User: The target is a DUF4352 domain-containing protein from Streptomyces.

Target sequence: MHARRTALATIVILAAATLTACSEPAQGTAERATTENNSPVSSSPESDAPAADADEQPDTELAVGDTFAYTDGLKVRVDSIGTITRYGEYDTKPDADQTPFRVTFTITNGTKKPYDMDSFGYDAQGATTGGQTESLFVEVDSKQMAGRLAVGRSATFTSEYSIAKSDGKDIVFTMSRTDEAWLESGSFLGDDPNWTGTIK

Starting nanobody, numbered sequentially along the chain: DVQLVESGGGLVQPGGSLRLSCAASGFTIGDYIAGWFRQAPGKEREFIGSILPNSDRTFYAVSEKGRFTISRDNSKNTLYLQMNSLRPEDTAVYYCAAKRRFSINSQDYWGQGTLVTVSS

Backbone model:
């Protein structure tokens, strides 16, 4: 007996070709940024064959700059993953063997009701090693996610972390919802959206 | 070895009650968003309700509110579904499922299901 890792819901009729039922319900879709038109691609015709086509990426695997659009209209974009260069007197500085970083992200409430930010969670970890991050208390240049976001409005927040230098500079940032409407709809199953990027 | 195993299904008369169990092994079910689903013959899988990790907060599909109750006993690593006032249209295979928050390549765990038949 084993838990199923893949939602392969097959009802097998004897001697019939197996029709694979579809995967788990998706929480939303990716809206990928398309801003590289200025790349000097014209100087390299072979670069016109970008084998790394984003069409092969699951909607829940995003790059920094991409927006995840939940099925009820809530949207999230990770704007940047960057270095922390300014600290106030009482801010936490990490140890010398740690890399501090800031994730900046924007939430747009396209749902039909005010959205409680306390029901929205996020976390960061090392993309190369799976290394655990620690939250940093940094007040300078930060905007902690809190409060309620009115219908149709957007707000930008930050979260601050450190990661061991041995875990590298590639970060994955993951978000998860626990608001009542989302949980009552059963829409929480399937992968959470995650954004990968390098600390700049 | 990770498993979810449902039990407690069977034949019950209309108006009766059943309590389903979902025993987890290989992981701590209280750390997961866990819930119950059902699938009647020829129908799509239907969400019944869920329970939050590390909390007693429960959430139910609107159609099931009032007859079904989800609970969890962390000491037994087990999720429950209490079903009351059962009707023939509740006949289905009942599944439990669990999902960890914040996982990069999250995998939903599903049980094999337990059959509930409501008929005279």
């Amino acid at each position: 007996m084993h838990a199923r890792r893949t939602a392969l819901a097959t009802i097998v009729i004897l001697a019939a070709a197996t029709l694979t039922a579809c995967s788990e319900p998706a929480q939303g879709t990716a809206e990928r940024a398309t801003t590289e038109n200025n790349s000097p691609v014209s100087s390299s015709p072979e670069s016109d064959a970008p084998a790394a086509d984003a069409d092969e990426q699951p909607d829940t695997e995003l790059a920094v700059g991409d927006t995840f659009a939940y099925t009820d209209g809530l949207k999230v974009r990770v704007d940047s993953i960057g270095t922390i260069t300014r600290y106030g007197e009482y801010d936490t500085k990490p140890d010398a063997d740690q890399t501090p970083f800031r994730v900046t992200f924007t939430i747009t409430n396209g749902t039909k009701k005010p959205y409680d930010m306390d029901s929205f969670g996020y976390d960061a970890q090392g993309a190369t090693t799976g290394g655990q991050t620690e939250s940093l208390f940094v007040e300078v240049d930060s905007k902690q996610m809190a409060g309620r976001l009115a219908v149709g409005r957007s707000a930008t927040f930050t979260s601050e972390y450190s990661i061991a230098k041995s875990d590298g500079k590639d970060i994955v940032f993951t978000m998860s919802r626990t608001d009542e409407a989302w949980l009552e709809s059963g829409s929480f199953l399937g992968d959470d959206p995650n954004w990968t990027g390098t600390i700049k | 070895d990770v498993q979810l195993v449902e039990s407690g299904g069977g034949l019950v008369q209309p108006g009766g009650s059943l309590r389903l169990s979902c025993a987890a092994s290989g992981f701590t079910i209280g750390d997961y968003i866990a819930g119950w689903f059902r699938q009647a013959p020829g129908k799509e899988r239907e969400f019944i309700g869920s329970i939050l990790p590390n909390s007693d907060r429960t959430f139910y599909a609107v159609s099931e509110k009032g007859r079904f109750t989800i609970s969890r006993d962390n000491s037994k690593n087990t999720l429950y579904l209490q079903m009351n006032s059962l009707r023939p249209e509740d006949t289905a295979v009942y599944y439990c499922a669990a999902k960890r928050r914040f996982s990069i390549n999250s995998q939903d765990y599903w049980g094999q299901g337990t059959l509930v038949t409501v008929s005279s």

All structures and binding effects here are computed predictions, not measurements.

What happens to binding if we go with L52N?

Reply: Predicted binding gets weaker. The binder's Leu52, in CDR2, rests against the target's Thr178 and Leu183, and with asparagine there is no reliable model of the complex. A polar amide probably suits that partly greasy patch less well. The starting design remains the reference, the best so far, on which each step builds.

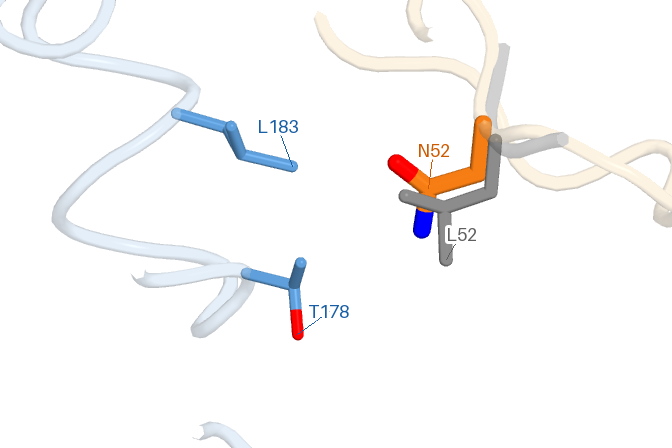
L52N beside target Thr178 and Leu183, with the old side chain gray, the new one orange and target residues blue. These views use one predicted model apiece and draw its polar contacts as dashes; only those that persist from model to model count as bonds in the text.

User: What does K99Y+R101D do to the binder's affinity for the target?

Reply: It lowers predicted affinity, so the reference stays. In CDR3, Lys99 forms a salt bridge with target Asp192, hydrogen-bonds to the Gly190 backbone and touches Phe188 and Leu189. The binder's Arg101 hydrogen-bonds to target Ser176 and lies against Thr178. The variant cannot be placed with confidence, but trading positive charges for a negative one near Asp192 is plausibly unfavorable.

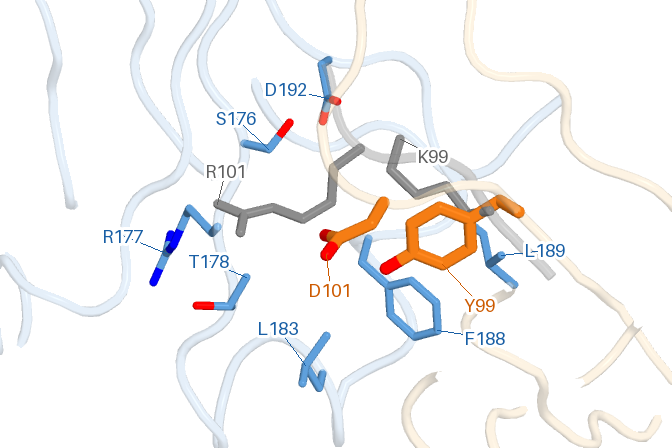
K99Y+R101D among target residues including Ser176, Thr178, Phe188 and Asp192.

User: If we swap in R101L+I104Y, does the binder hold onto the target any differently?

Reply: Yes, it is predicted to hold on better. In CDR3, Tyr104 keeps isoleucine's contacts with target Gln125 and Val172, reaches Asn194, hydrogen-bonds to Glu61 and bonds through its own backbone to Gln125. Leu101 still touches target Ser176 but gives up arginine's hydrogen bonds. The binder shifts, and its Phe102 backbone switches partners from target Asp192 to Ser176.

A ring with a polar tip seems well suited to this mixed surface, though neither substitution is tested alone. Both enter the reference.

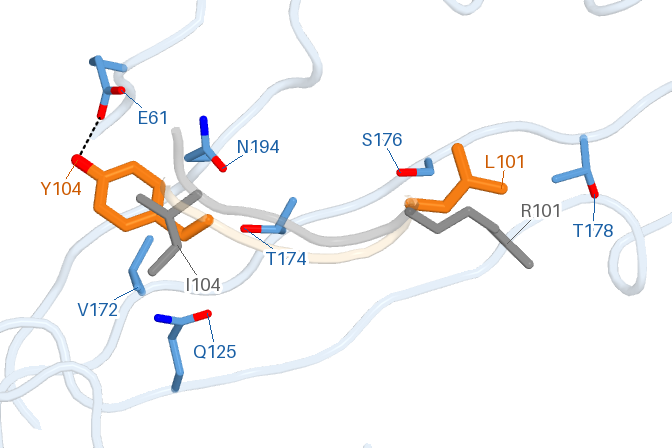
R101L+I104Y with target residues including Glu61, Gln125, Val172, Ser176 and Asn194.

User: Does K99I+Y104T strengthen or weaken the complex with the target?

Reply: It greatly weakens the modelled complex and is dropped. No dependable arrangement emerges, so the explanation rests on chemistry: isoleucine cannot replace Lys99's salt bridge to target Asp192, and threonine is probably too short to reach target Glu61 as Tyr104 does.

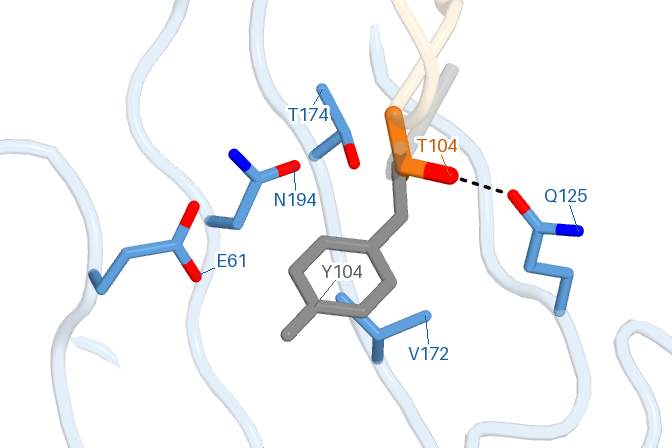
Y104T near target Glu61, Gln125, Val172 and Asn194.

User: What happens to binding with S50R+Y104R?

Reply: Predicted binding gets much weaker, and neither is kept. Ser50 in CDR2 sits against target Phe188, where arginine may be too bulky, while arginine at 104 removes the ring lying on target Val172. The variant's placement is uncertain, so both explanations are tentative.

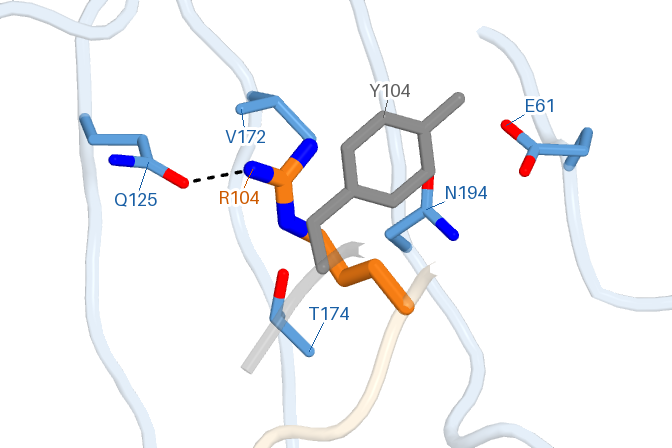
Y104R near target Glu61, Gln125, Val172 and Asn194.

User: What does G30N do to affinity?

Reply: Nothing meaningful; computed affinity holds steady. Neither glycine nor asparagine at this CDR1 position makes lasting contact with the target. The binder moves and its Lys65 gains a salt bridge to target Glu184, without evident benefit. The reference keeps Gly30.

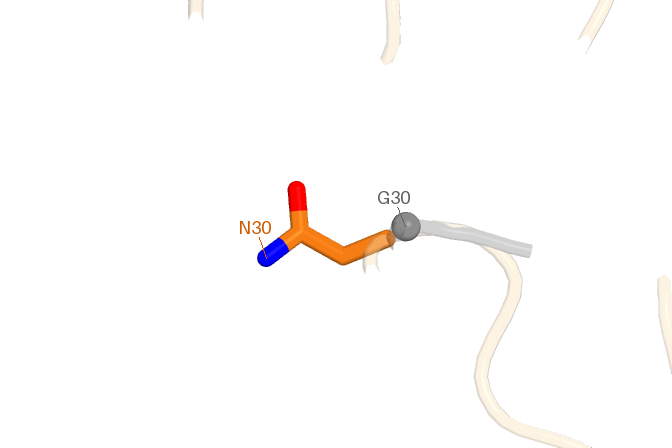
G30N, with no target residue close enough to be drawn.

User: If we swap in S50V, does the binder hold on any differently?

Reply: Yes, it is expected to hold on better, and Val50 joins the reference. Like serine, valine touches target Phe188, and its nonpolar side chain may suit that ring better than a hydroxyl does. Elsewhere, binder Lys65 gains the salt bridge to target Glu184, while binder Lys99 and Trp110 lose contact with target Leu189, so the cause may not be purely local.

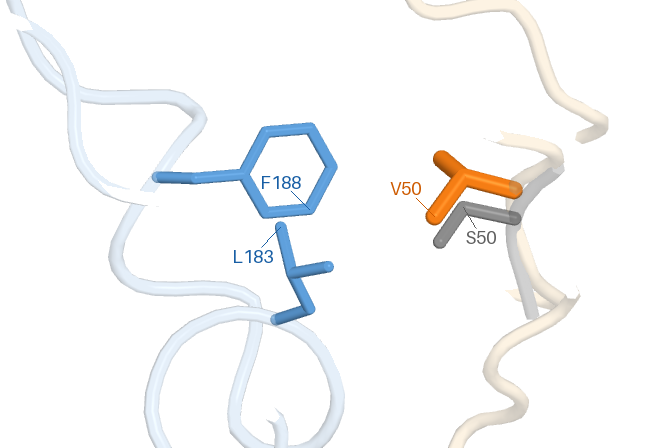
S50V beside target Leu183 and Phe188.

User: Does S103T+Y104V strengthen or weaken the complex?

Reply: It weakens the predicted complex, leaving the reference as it is. CDR3 position 103 only grazes the target with either residue. Val104 touches target Gln125, Val172 and Thr174, but lacks tyrosine's hydrogen bonds and its reach to Glu61 and Asn194, which is the likelier cost. The binder also shifts, losing a salt bridge from its Arg45 to target Glu24.

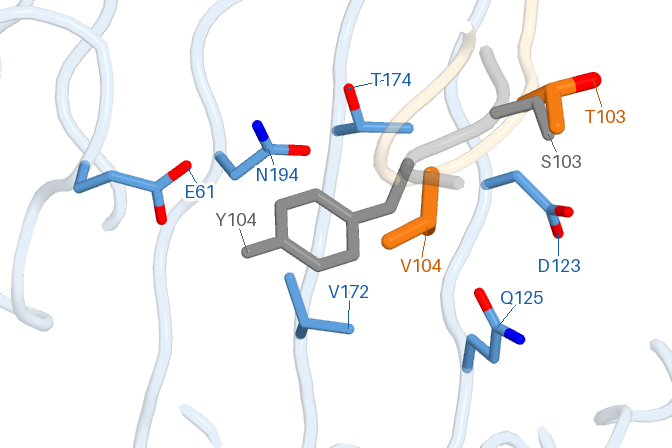
S103T+Y104V with target residues including Glu61, Gln125, Val172 and Thr174.

User: What happens to binding if we go with F59L+Y104H?

Reply: Modelled binding gets much weaker, so the pair is set aside. Phe59 in CDR2 lies along the target's helical Glu180, Leu183 and Glu184, and leucine loses the Glu184 contact. His104 hydrogen-bonds to target Gln125 and still meets Val172 and Asn194, but misses Glu61. Both replacements may be too short to span their patches.

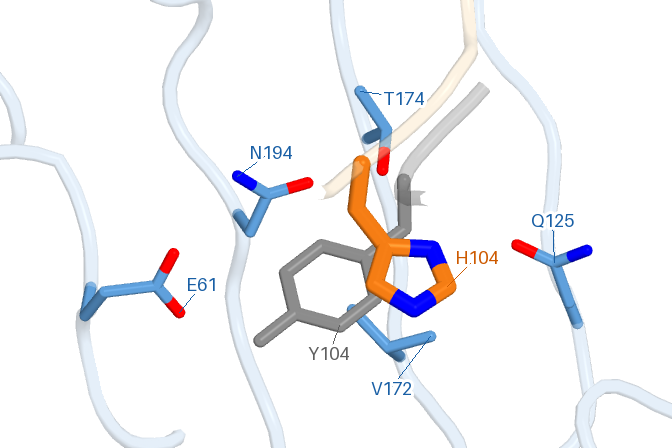
Y104H near target Glu61, Gln125, Val172 and Asn194.

User: What does F59I+Y104G do to affinity?

Reply: It sharply lowers predicted affinity, and the reference stands. Ile59 touches the same target residues as phenylalanine, whereas Gly104 merely brushes target Gln125, Thr174 and Asn194. Losing the tyrosine side chain probably matters most, although the binder also moves, exchanging salt bridges to target Glu24 and Glu184 for a bridge to Glu180.

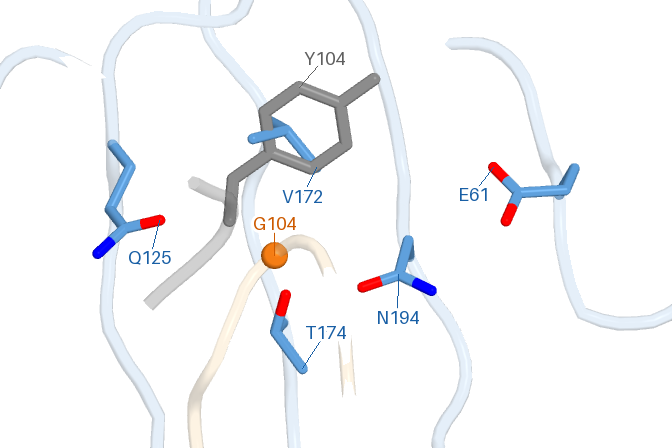
Y104G near target Glu61, Gln125, Thr174 and Asn194.

User: If we swap in F102T+S103T, does the binder hold on any differently?

Reply: Yes, its predicted hold improves, and both CDR3 substitutions enter the reference. Thr102 retains phenylalanine's contacts with target Gly121 and Tyr122 and its backbone hydrogen bond to Ser176, though it no longer nestles against that serine. Thr103, like Ser103, only skims target Gln125 and Thr174. A large ring at 102 appears unnecessary, but the contacts do not explain the gain.

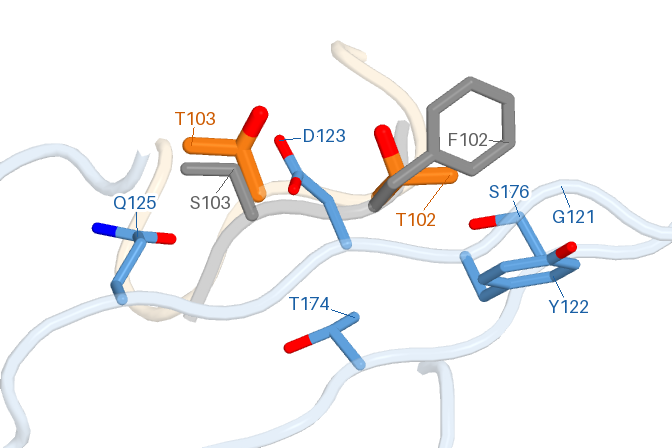
F102T+S103T with target residues including Gly121, Tyr122, Gln125 and Ser176.

User: Does F59Y+L101E strengthen or weaken the complex?

Reply: It is predicted to weaken it severely, so neither carries forward. In the reference, Phe59 meets target Glu180 and Leu183, and Leu101 meets target Ser176. The variant has no trustworthy bound structure. The acidic target surface may repel glutamate, or the added hydroxyl at 59 may fit poorly against the helix.

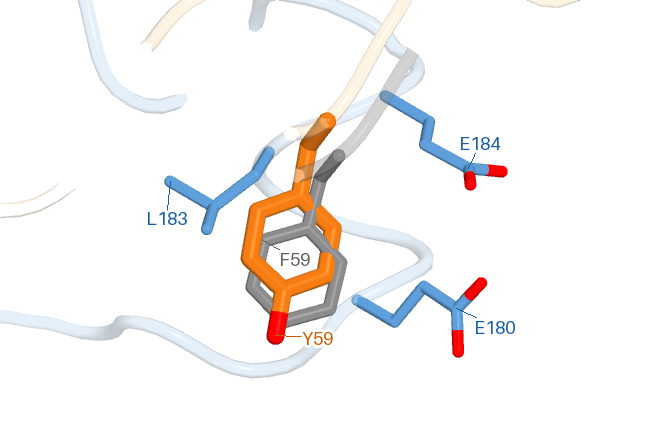
F59Y beside target Glu180, Leu183 and Glu184.

User: What happens to binding with Q107K?

Reply: Nothing really; predicted binding is roughly unchanged. Gln107 in CDR3 hardly reaches target Arg5, and lysine finds no lasting partner as the binder shifts. The position looks peripheral, and the reference keeps glutamine.

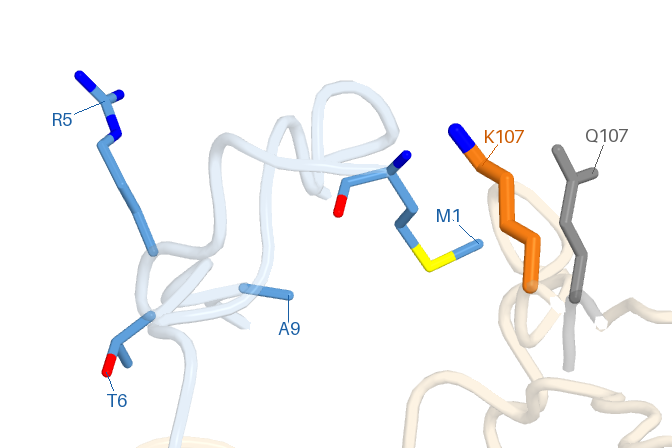
Q107K with target Met1, Arg5, Thr6 and Ala9.

User: What does V50S+Y104P do to affinity?

Reply: It lowers computed affinity a great deal and is discarded. Returning to Ser50 undoes an earlier gain, and here the contact with target Phe188 disappears. Pro104 touches target Gln125 and Val172 but loses tyrosine's hydrogen bonds to Glu61 and Gln125. Proline has neither a hydroxyl nor a backbone NH, and its rigidity may also distort the loop.

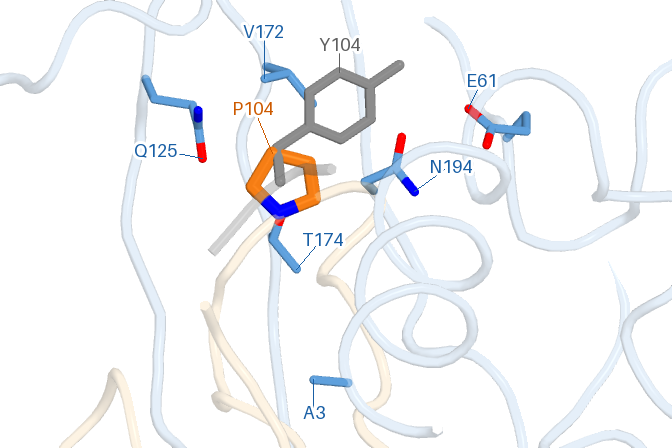
Y104P with target residues including Glu61, Gln125, Val172 and Asn194.

User: If we swap in T102Y+Y104V, does the binder hold on any differently?

Reply: Yes, its predicted hold is far weaker, so the reference stays. Tyr102 keeps the contact with target Gly121 and the backbone bond to Ser176, but leans on Ser176 instead of Tyr122. Val104 again misses target Glu61 and Asn194. The drop exceeds that of the earlier step containing Y104V, so Tyr102 may add a cost, though the references differ.

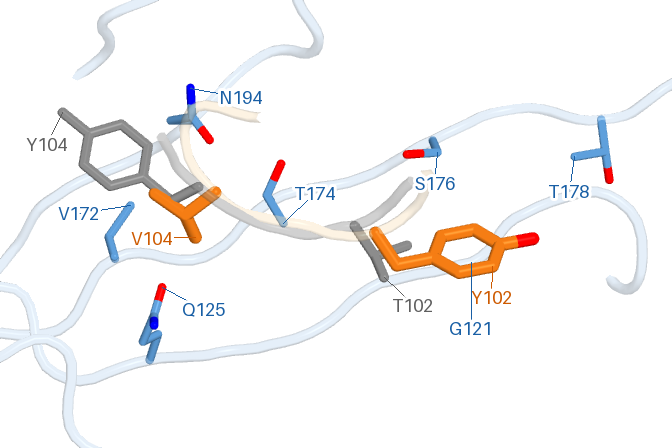
T102Y+Y104V with target residues including Gly121, Gln125, Val172 and Ser176.

User: Does Y104P+Q107F strengthen or weaken the complex?

Reply: It greatly weakens the modelled complex, and neither is retained. The new contacts cannot be read reliably. Since Gln107 only grazes target Arg5 and tolerates lysine, losing Tyr104's bonds to target Glu61 and Gln125 is the more plausible cause, although phenylalanine could contribute.

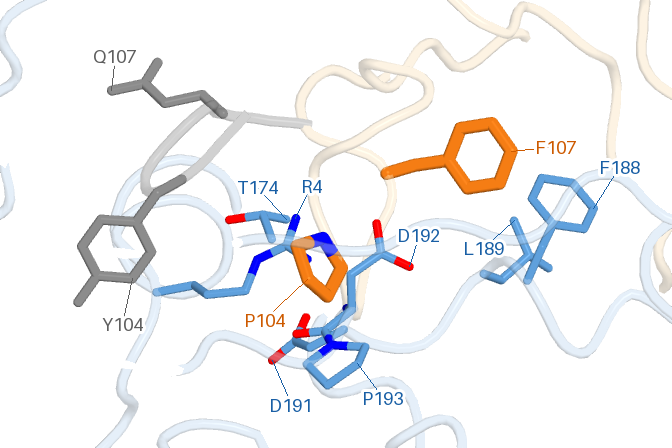
Y104P+Q107F laid onto the reference's pose, with target residues including Thr174, Phe188, Leu189 and Asp192.

User: What happens to binding if we go with L101D+N105G?

Reply: Predicted binding gets much weaker, and the reference is unchanged. Leu101 rests on target Ser176, while Asn105, also in CDR3, has no stable target contact. The variant finds no convincing placement. Aspartate may be repelled by target Asp192, consistent with the other steps that make 101 acidic, and glycine may loosen the loop.

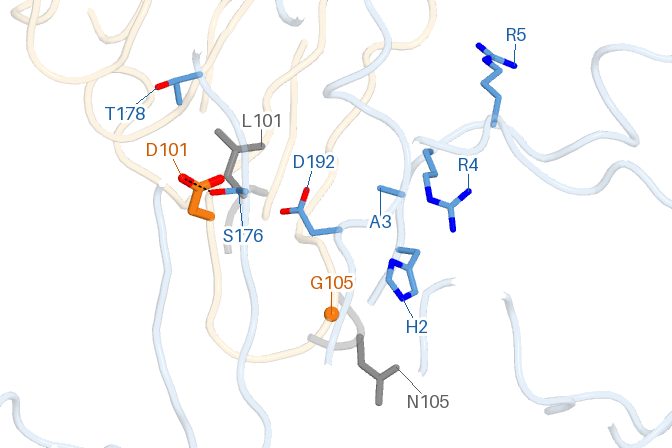
L101D+N105G with target residues including Ser176, Thr178 and Asp192.

User: What does V50G+T103V do to affinity?

Reply: It raises predicted affinity, and the pair joins the reference. Gly50 gives up valine's contact with target Phe188, while Val103, like threonine, only skims target Gln125 and Thr174. The binder resettles: its Phe47 meets target Leu189, its Leu52 meets Leu183, and its Arg57 hydrogen-bonds to the Thr178 backbone. Some contacts go, including the bond from its Thr102 backbone to target Ser176.

The gain may come from this rearrangement, but neither substitution can be credited alone.

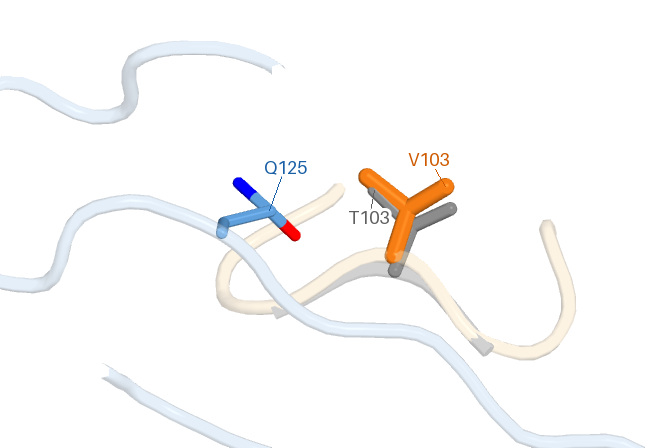
T103V beside target Gln125.

User: Which design is best overall?

Reply: The current reference, which is predicted to bind far better than the start and has a confidently modelled interface. It carries S50G+R101L+F102T+S103V+I104Y.

Final sequence: DVQLVESGGGLVQPGGSLRLSCAASGFTIGDYIAGWFRQAPGKEREFIGGILPNSDRTFYAVSEKGRFTISRDNSKNTLYLQMNSLRPEDTAVYYCAAKRLTVYNSQDYWGQGTLVTVSS

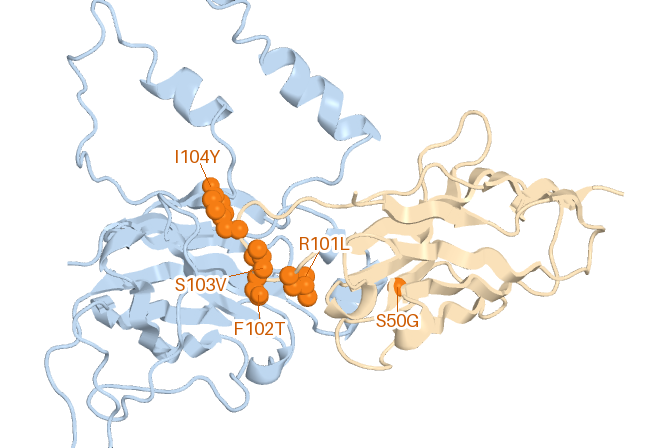
The whole final complex, with the target pale blue, the binder pale orange and side chains that differ from the start as orange spheres.

User: What does this target want from a binder?

Reply: The predictions favor tyrosine at binder position 104, with its ring against target Val172 and Asn194 and hydrogen bonds to Glu61 and Gln125. Every replacement fares worse, though always alongside another substitution. They also favor keeping Lys99, whose positive charge pairs with target Asp192.

The target's helical patch of Leu183, Phe188 and Leu189 appears to want nonpolar cover, supplied by the binder's Ile33, Phe37, Phe47, Leu52 and Phe59. At binder position 50, valine beats serine, and glycine does well together with Val103. Leu101 and Thr102 suit the target strands around Ser176 and Tyr122, while binder positions 30 and 107 seem indifferent to the single substitutions tried.

The predictions argue against asparagine at 52 and, on the evidence of paired substitutions, against acidic residues at 101, arginine at 50, and replacing Phe59, Lys99 or Tyr104.